Biochemist: The site on this bacterial integral membrane protein mixes charged side chains, nonpolar patches and exposed backbone across a helix and its neighbouring loops. How does a nanobody satisfy them all? Here are the sequences, numbered sequentially along each chain.

Target: MNWLHLAAYFFGGIFLANVVPHFVSGMMGQPFQTPFAKPPGHGLSSSTVNVIWGFFNAVVGYLLVVRVGNFDLRSTRDVVALAAGALLISLRLAKHFGQFHGGNAPERS

Starting nanobody: QVQLVESGGGLVQPGGSLRLSCAASGFTLSRYAMGWFRQDPGKEREFVAALGGSDGYAAYADSVKGRFTISRDNAKNTLYLQMNNPKPEDTAVYYCARVRGFDPDGSGRPADYWGQGTQVTVSS

Computed backbone of the complex, before any changes:
């Protein structure tokens, strides 16, 4: 088993999952947190900065999954490694962004 | 119903201290990013300090850094602003807010809820 490839899939999943909030918020014309805002991860960046940051994450994810690794979508091991990274960061981001966007304790009234 | 109620404002002398309180109801304060803002009549509302919910990250405006401290008491569901060594330019109405992001350099304050405000007057 090539540990470098499994690590590449895990971290690739992290970067690929991080595309979603930035790309979507940016494409919807909404400001959103990025590492480039003041303070990093807490301040808001423009919709355009979020699109670009999302694209950067997509490129890094591609490089890890396809160029560092040799990802095979038919391999359960490869998919599980990628999915574990993606799920881990998605839950972390849900908590982190929830403090700004109401997801941690949604109100009904 | 979400409510934010500020208290603790008043008259303070330069070099003294004052602690503002913001009692939150209708939500768990420690799960949301919170902020303190201030506004003098005839001026735009100004960022003072913010505290992250889940991560506890604190940010301050440059004008209050080293003098003011933001904190919270989770058991009392209350946000605090400790104002040490206040200056006459700190005179303003102070507002507590639940925020969607920190904006220490901007004039826009993306906030879901605001309190009613509490007056702080620093005598000369």

Structural biologist: Every structure and binding effect we discuss is computed, not measured. Each mutant is compared with the reference, the best design so far.

Biochemist: How would a binder carrying G53Y and S54Y fare?

Structural biologist: Likely far worse than the reference. Both original CDR2 residues hydrogen-bond through their backbones to target Gln99. The mutant has no reliable pose, perhaps because two rings crowd this close approach.

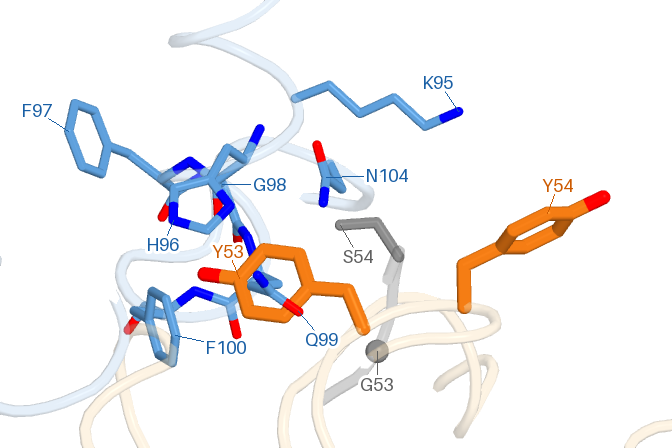
G53Y and S54Y overlaid on the earlier pose near target Lys95 and Gln99, with old side chains gray, new ones orange and target residues blue. Here and below, any dashes link polar atoms that lie close in one sampled model; only those that persist from model to model count as bonds in the text.

Biochemist: Would Y32R with D105E make the binder better?

Structural biologist: Probably, yes. In CDR1, Arg32 trades tyrosine's hydrogen bond to the target's Ala105 backbone for a salt bridge with target Glu107. In CDR3, the longer Glu105 pairs with target Lys38, which aspartate only grazes. Either could contribute, and both carry forward.

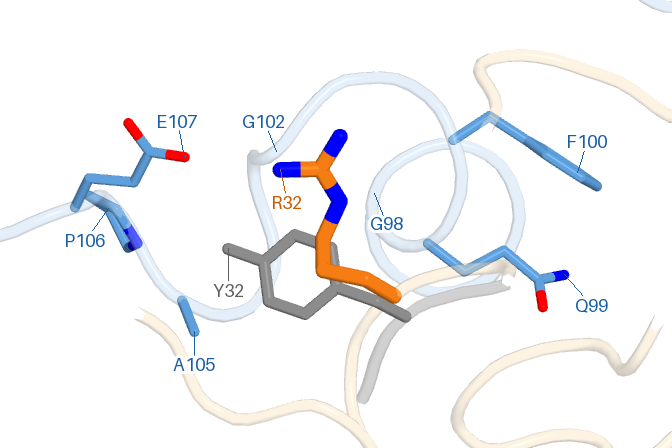
Y32R near target Gly102, Ala105 and Glu107.

Biochemist: Which way does binding move with R32Y and E105R?

Structural biologist: No real change is predicted, so the reference stays. Both salt bridges vanish, and Arg105 finds no stable partner. Tyr32 hydrogen-bonds to the backbone of target Gly102 and Ala105, which may compensate. Those bridges look dispensable.

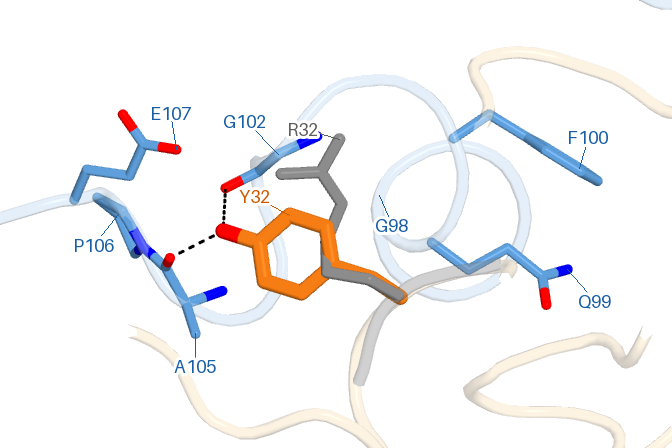
R32Y near target Gly102, Ala105 and Glu107.

Biochemist: Does R31S give a better or a worse binder?

Structural biologist: A better one, by prediction, and it becomes the reference. CDR1's Arg31 lies against target Asn104 and Ala105, hydrogen-bonding to the former's backbone, whereas serine only brushes them. Losing contacts doesn't explain a gain, though a smaller residue may let the loop settle differently.

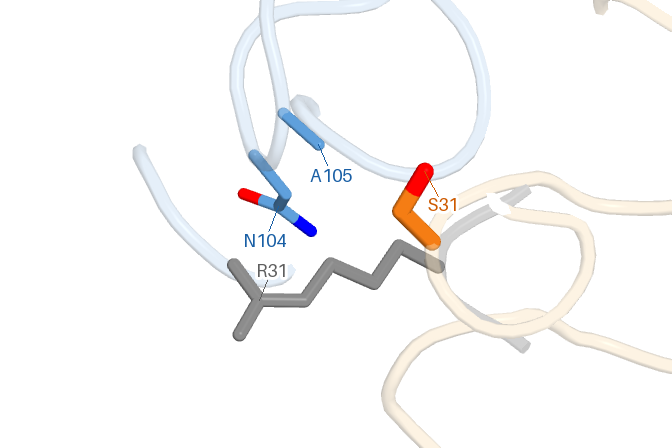
R31S beside target Asn104 and Ala105.

Biochemist: How would Y57Q with R98E compare?

Structural biologist: Likely far worse, with no dependable pose. CDR2 loses the ring resting on target Pro39 and His42. CDR3 replaces its salt bridge to target Glu107 with a like charge that could repel it. Either might be responsible.

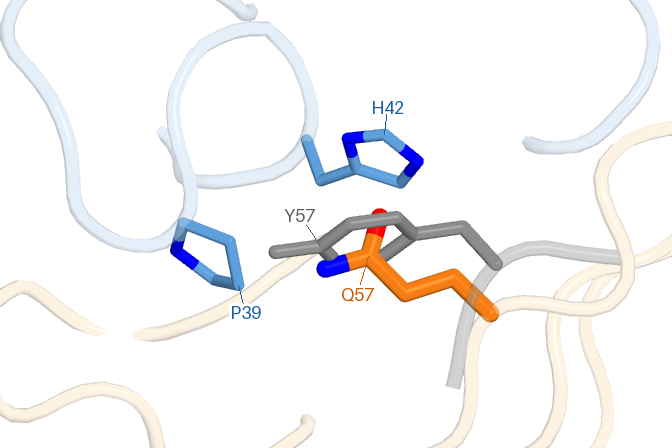
Y57Q beside target Pro39 and His42.

Biochemist: Would R32L, G52S and S54K help?

Structural biologist: Probably not; they look far worse, and the pose is uncertain. The reference's Arg32 now hydrogen-bonds to the backbone of target Gln99 and Phe100, which leucine's side chain cannot do. In CDR2, Lys54 would bring positive charge beside target Lys95, and Ser52 adds bulk near target Gln99.

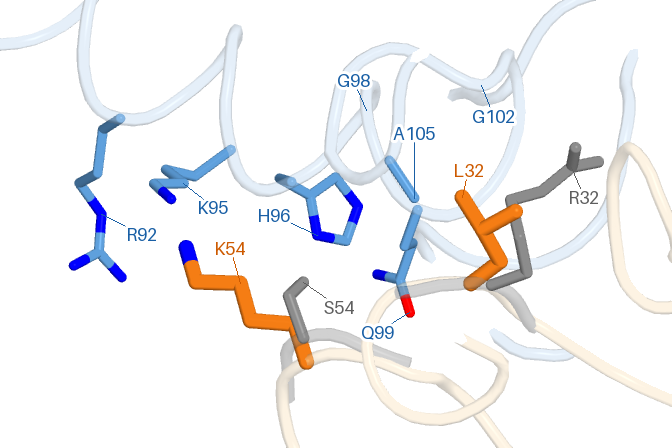
R32L and S54K near target Lys95, Gln99 and Gly102.

Biochemist: What direction do Y57D, V99I and R100K take us?

Structural biologist: Sharply downward in predicted binding, with no convincing pose. The ring at binder position 57 disappears again. The CDR3 mutations are conservative: Val99 hardly reaches the target, and Arg100 binds target Gln33 through its backbone. I suspect the ring, but it isn't tested alone.

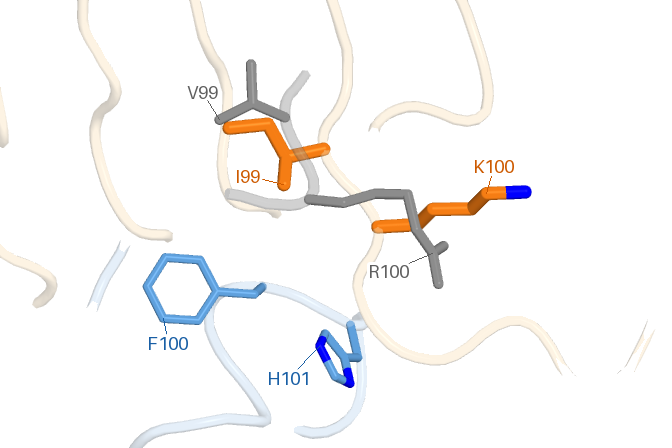
V99I and R100K near target Phe100 and His101.

Biochemist: Is the R32N mutant better or worse?

Structural biologist: Worse, in the model. Asparagine loses arginine's hydrogen bonds to the target backbone and only skims target Gln99 and Gly102. Polarity alone seems insufficient; arginine and tyrosine both have greater reach.

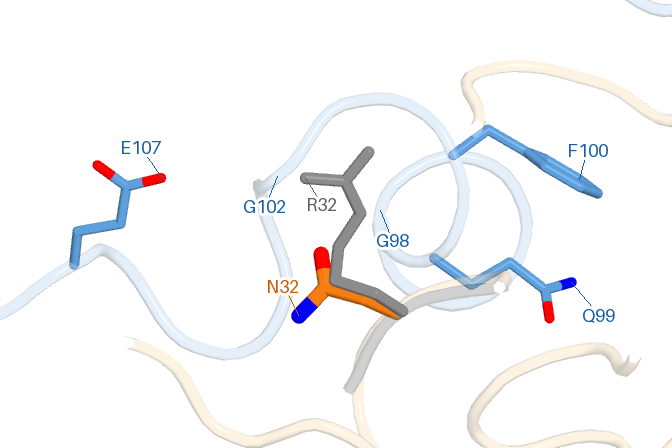
R32N near target Gln99, Phe100 and Gly102.

Biochemist: How would Y57F, P104I and P110Y fare together?

Structural biologist: Likely better, and all three carry forward. Phe57 keeps the contact with target Pro39 and His42. In CDR3, Ile104 sits against target Lys38 and Pro39 as proline does. Tyr110 covers target Leu44, where the reference's proline has no lasting contact, plausibly burying more nonpolar surface.

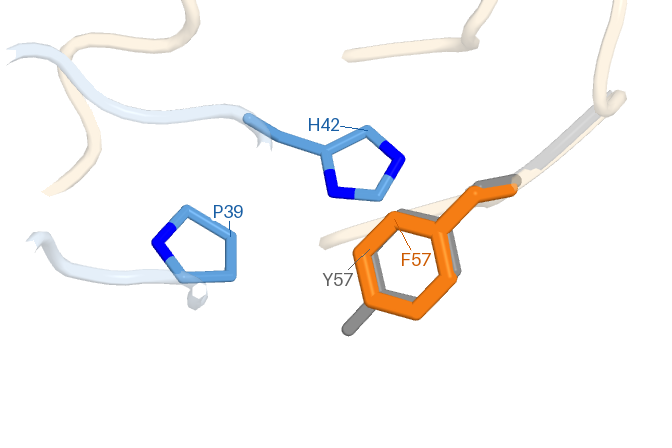
Y57F beside target Pro39 and His42.

Biochemist: Would R32Q, S54T and A59L improve on that?

Structural biologist: Probably not; they look far worse. Gln32 and Thr54 lose their predecessors' hydrogen bonds to the target backbone. CDR2's Leu59 gains contact with target Pro39, but binder Ile104 comes away from that proline and target Lys38.

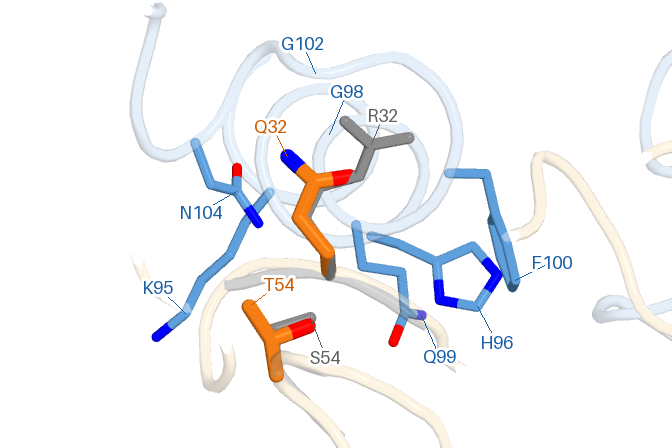
R32Q and S54T near target Lys95, Gln99 and Gly102.

Biochemist: Which direction for S54T with A59W?

Structural biologist: Neither, by prediction, so the reference stands. Thr54 gives up the hydrogen bond to the target's Lys95 backbone but adds contact with target Asn104, while Trp59 reaches target Pro39. Threonine thus seems tolerable, pointing to Gln32 or Leu59 in the previous mutant.

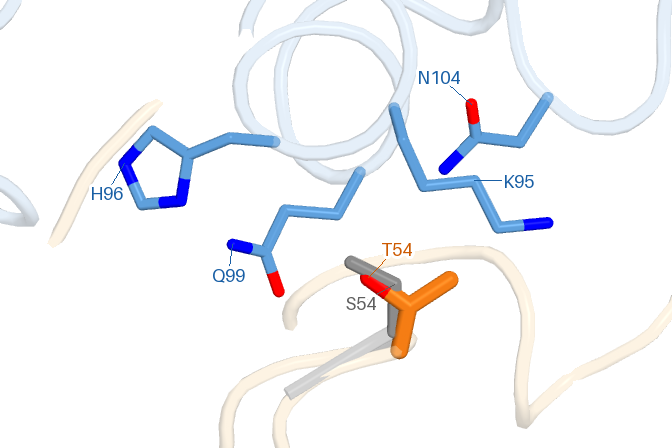
S54T near target Lys95, Gln99 and Asn104.

Biochemist: Better or worse with D55A, R98K and G101E?

Structural biologist: Far worse, the model suggests, with no trustworthy pose. Alanine removes the hydrogen bonds from CDR2's Asp55 to target His42 and Gln99. Lys98 may pair less well with target Glu107, and CDR3's Glu101 may crowd target Leu44 and Phe100. These effects can't be separated.

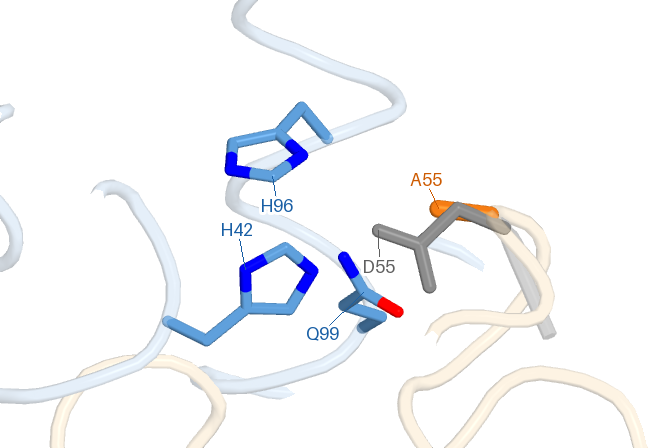
D55A overlaid on the earlier pose near target His42, His96 and Gln99.

Biochemist: How would G53A with R100E do?

Structural biologist: Likely worse. Their backbone hydrogen bonds to target Gln99 and Gln33 survive, but binder Ser54 loses its bond to the target's Lys95 backbone. The added methyl may shift CDR2, or the charge reversal may hurt; the contacts don't settle it.

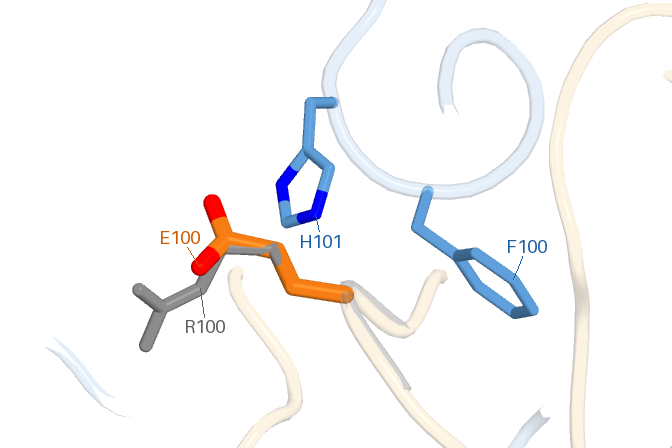
R100E near target Phe100 and His101.

Biochemist: Would F102Q with Y110I be an improvement?

Structural biologist: Probably not; it looks far worse. CDR3's Phe102 nestles among target Pro39, His42 and Phe100. Glutamine keeps the backbone hydrogen bond to His42 but loses Pro39, while Ile110 still meets target Leu44. Smaller side chains presumably cover these surfaces less well.

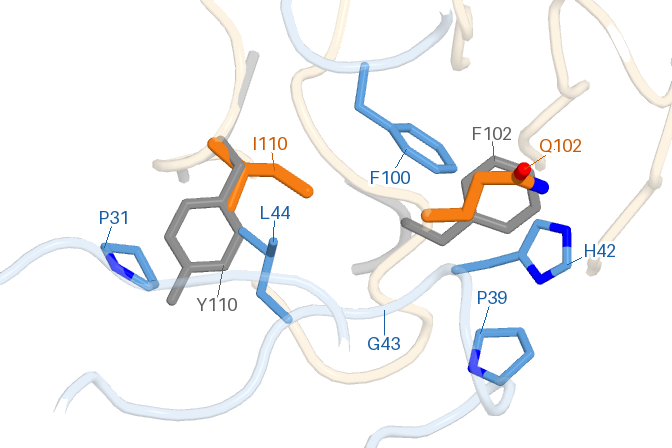
F102Q and Y110I near target Pro39, His42, Leu44 and Phe100.

Biochemist: Where does binding go with D55F, F102Q and Y110L?

Structural biologist: Steeply downward, as predicted, and no pose is credible. Both CDR3 rings go again, and phenylalanine cannot replace binder Asp55's hydrogen bonds to target His42 and Gln99.

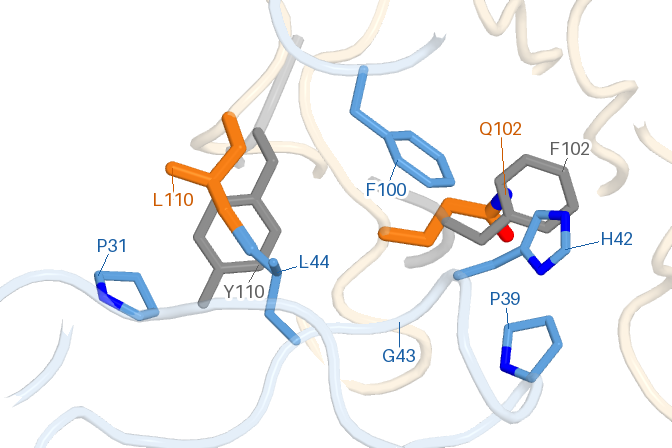
F102Q and Y110L near target Pro39, His42, Leu44 and Phe100.

Biochemist: Do F57Y and I104P make it better or worse?

Structural biologist: Neither; predicted binding stays comparable, and the reference is kept. Both reversions preserve their contacts around target Pro39, although binder Arg32 loses its bond to target Gln99. Since Tyr110 remains, it probably supplies most of the trio's earlier gain.

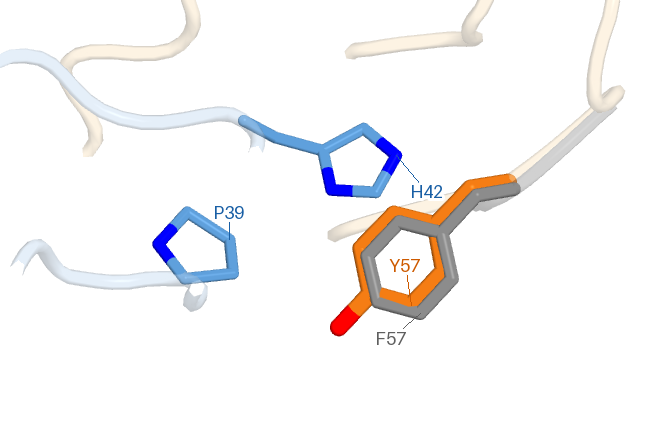
F57Y beside target Pro39 and His42.

Biochemist: How would V99R with I104V fare?

Structural biologist: Likely far worse. Val104 still touches target Lys38 and Pro39, and binder Arg99, like valine, scarcely meets the target, so contacts don't explain it. Arginine might disturb the shape of CDR3.

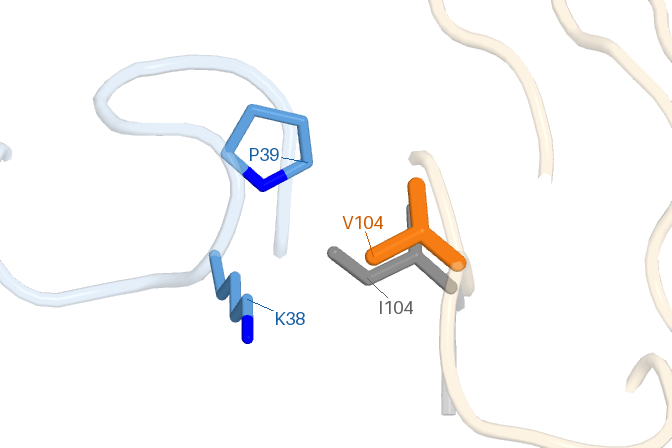
I104V beside target Lys38 and Pro39.

Biochemist: Would F27W, S31Y and E105M help?

Structural biologist: Probably not; they look worse. In CDR1, Trp27 loses phenylalanine's contact with target Glu107, while Tyr31 restores bulk against target Ala105, echoing the less favorable arginine. Met105 has no stable contact, though glutamate by now only grazes target Lys38.

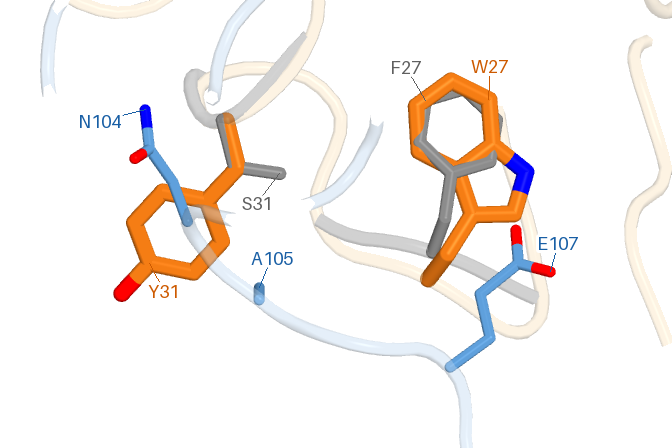
F27W and S31Y near target Asn104, Ala105 and Glu107.

Biochemist: Which design comes out best overall?

Structural biologist: The one carrying R31S, Y32R, Y57F, P104I, D105E and P110Y. It has a confidently modelled interface and is predicted to bind far better than the start.

Final nanobody: QVQLVESGGGLVQPGGSLRLSCAASGFTLSSRAMGWFRQDPGKEREFVAALGGSDGFAAYADSVKGRFTISRDNAKNTLYLQMNNPKPEDTAVYYCARVRGFDIEGSGRYADYWGQGTQVTVSS

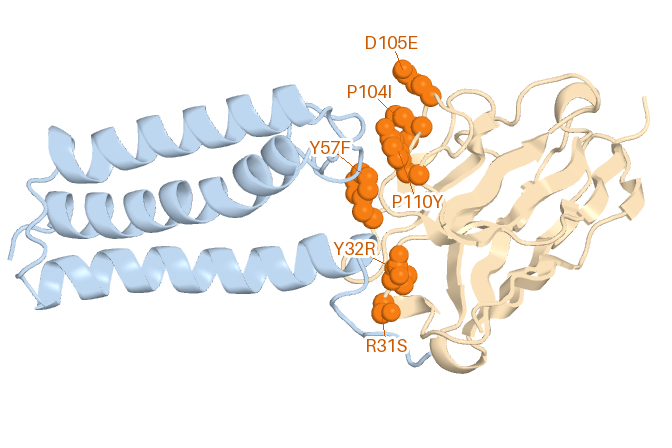
The final complex, with the target pale blue, the binder pale orange and side chains that differ from the start as orange spheres.

Biochemist: So what does this target want from a binder?

Structural biologist: The predictions favor aromatic rings at binder positions 57 and 102, against target Pro39 and His42, and tyrosine at 110, over target Leu44. Position 104 accepts isoleucine or proline. Around target Gln99, they favor backbone hydrogen bonds from binder Ala33, Gly53 and a small residue at 54, with Asp55 also linking to target His42. Binder position 32 suits a long hydrogen-bond donor, position 31 suits serine, and Arg98 pairs with target Glu107.

They disfavor asparagine at binder position 32 and arginine at 31. Bulk at 53 and 54, polar replacements for the rings, and loss of Asp55 or Arg98 also look worth avoiding, though that evidence comes only from combined mutations.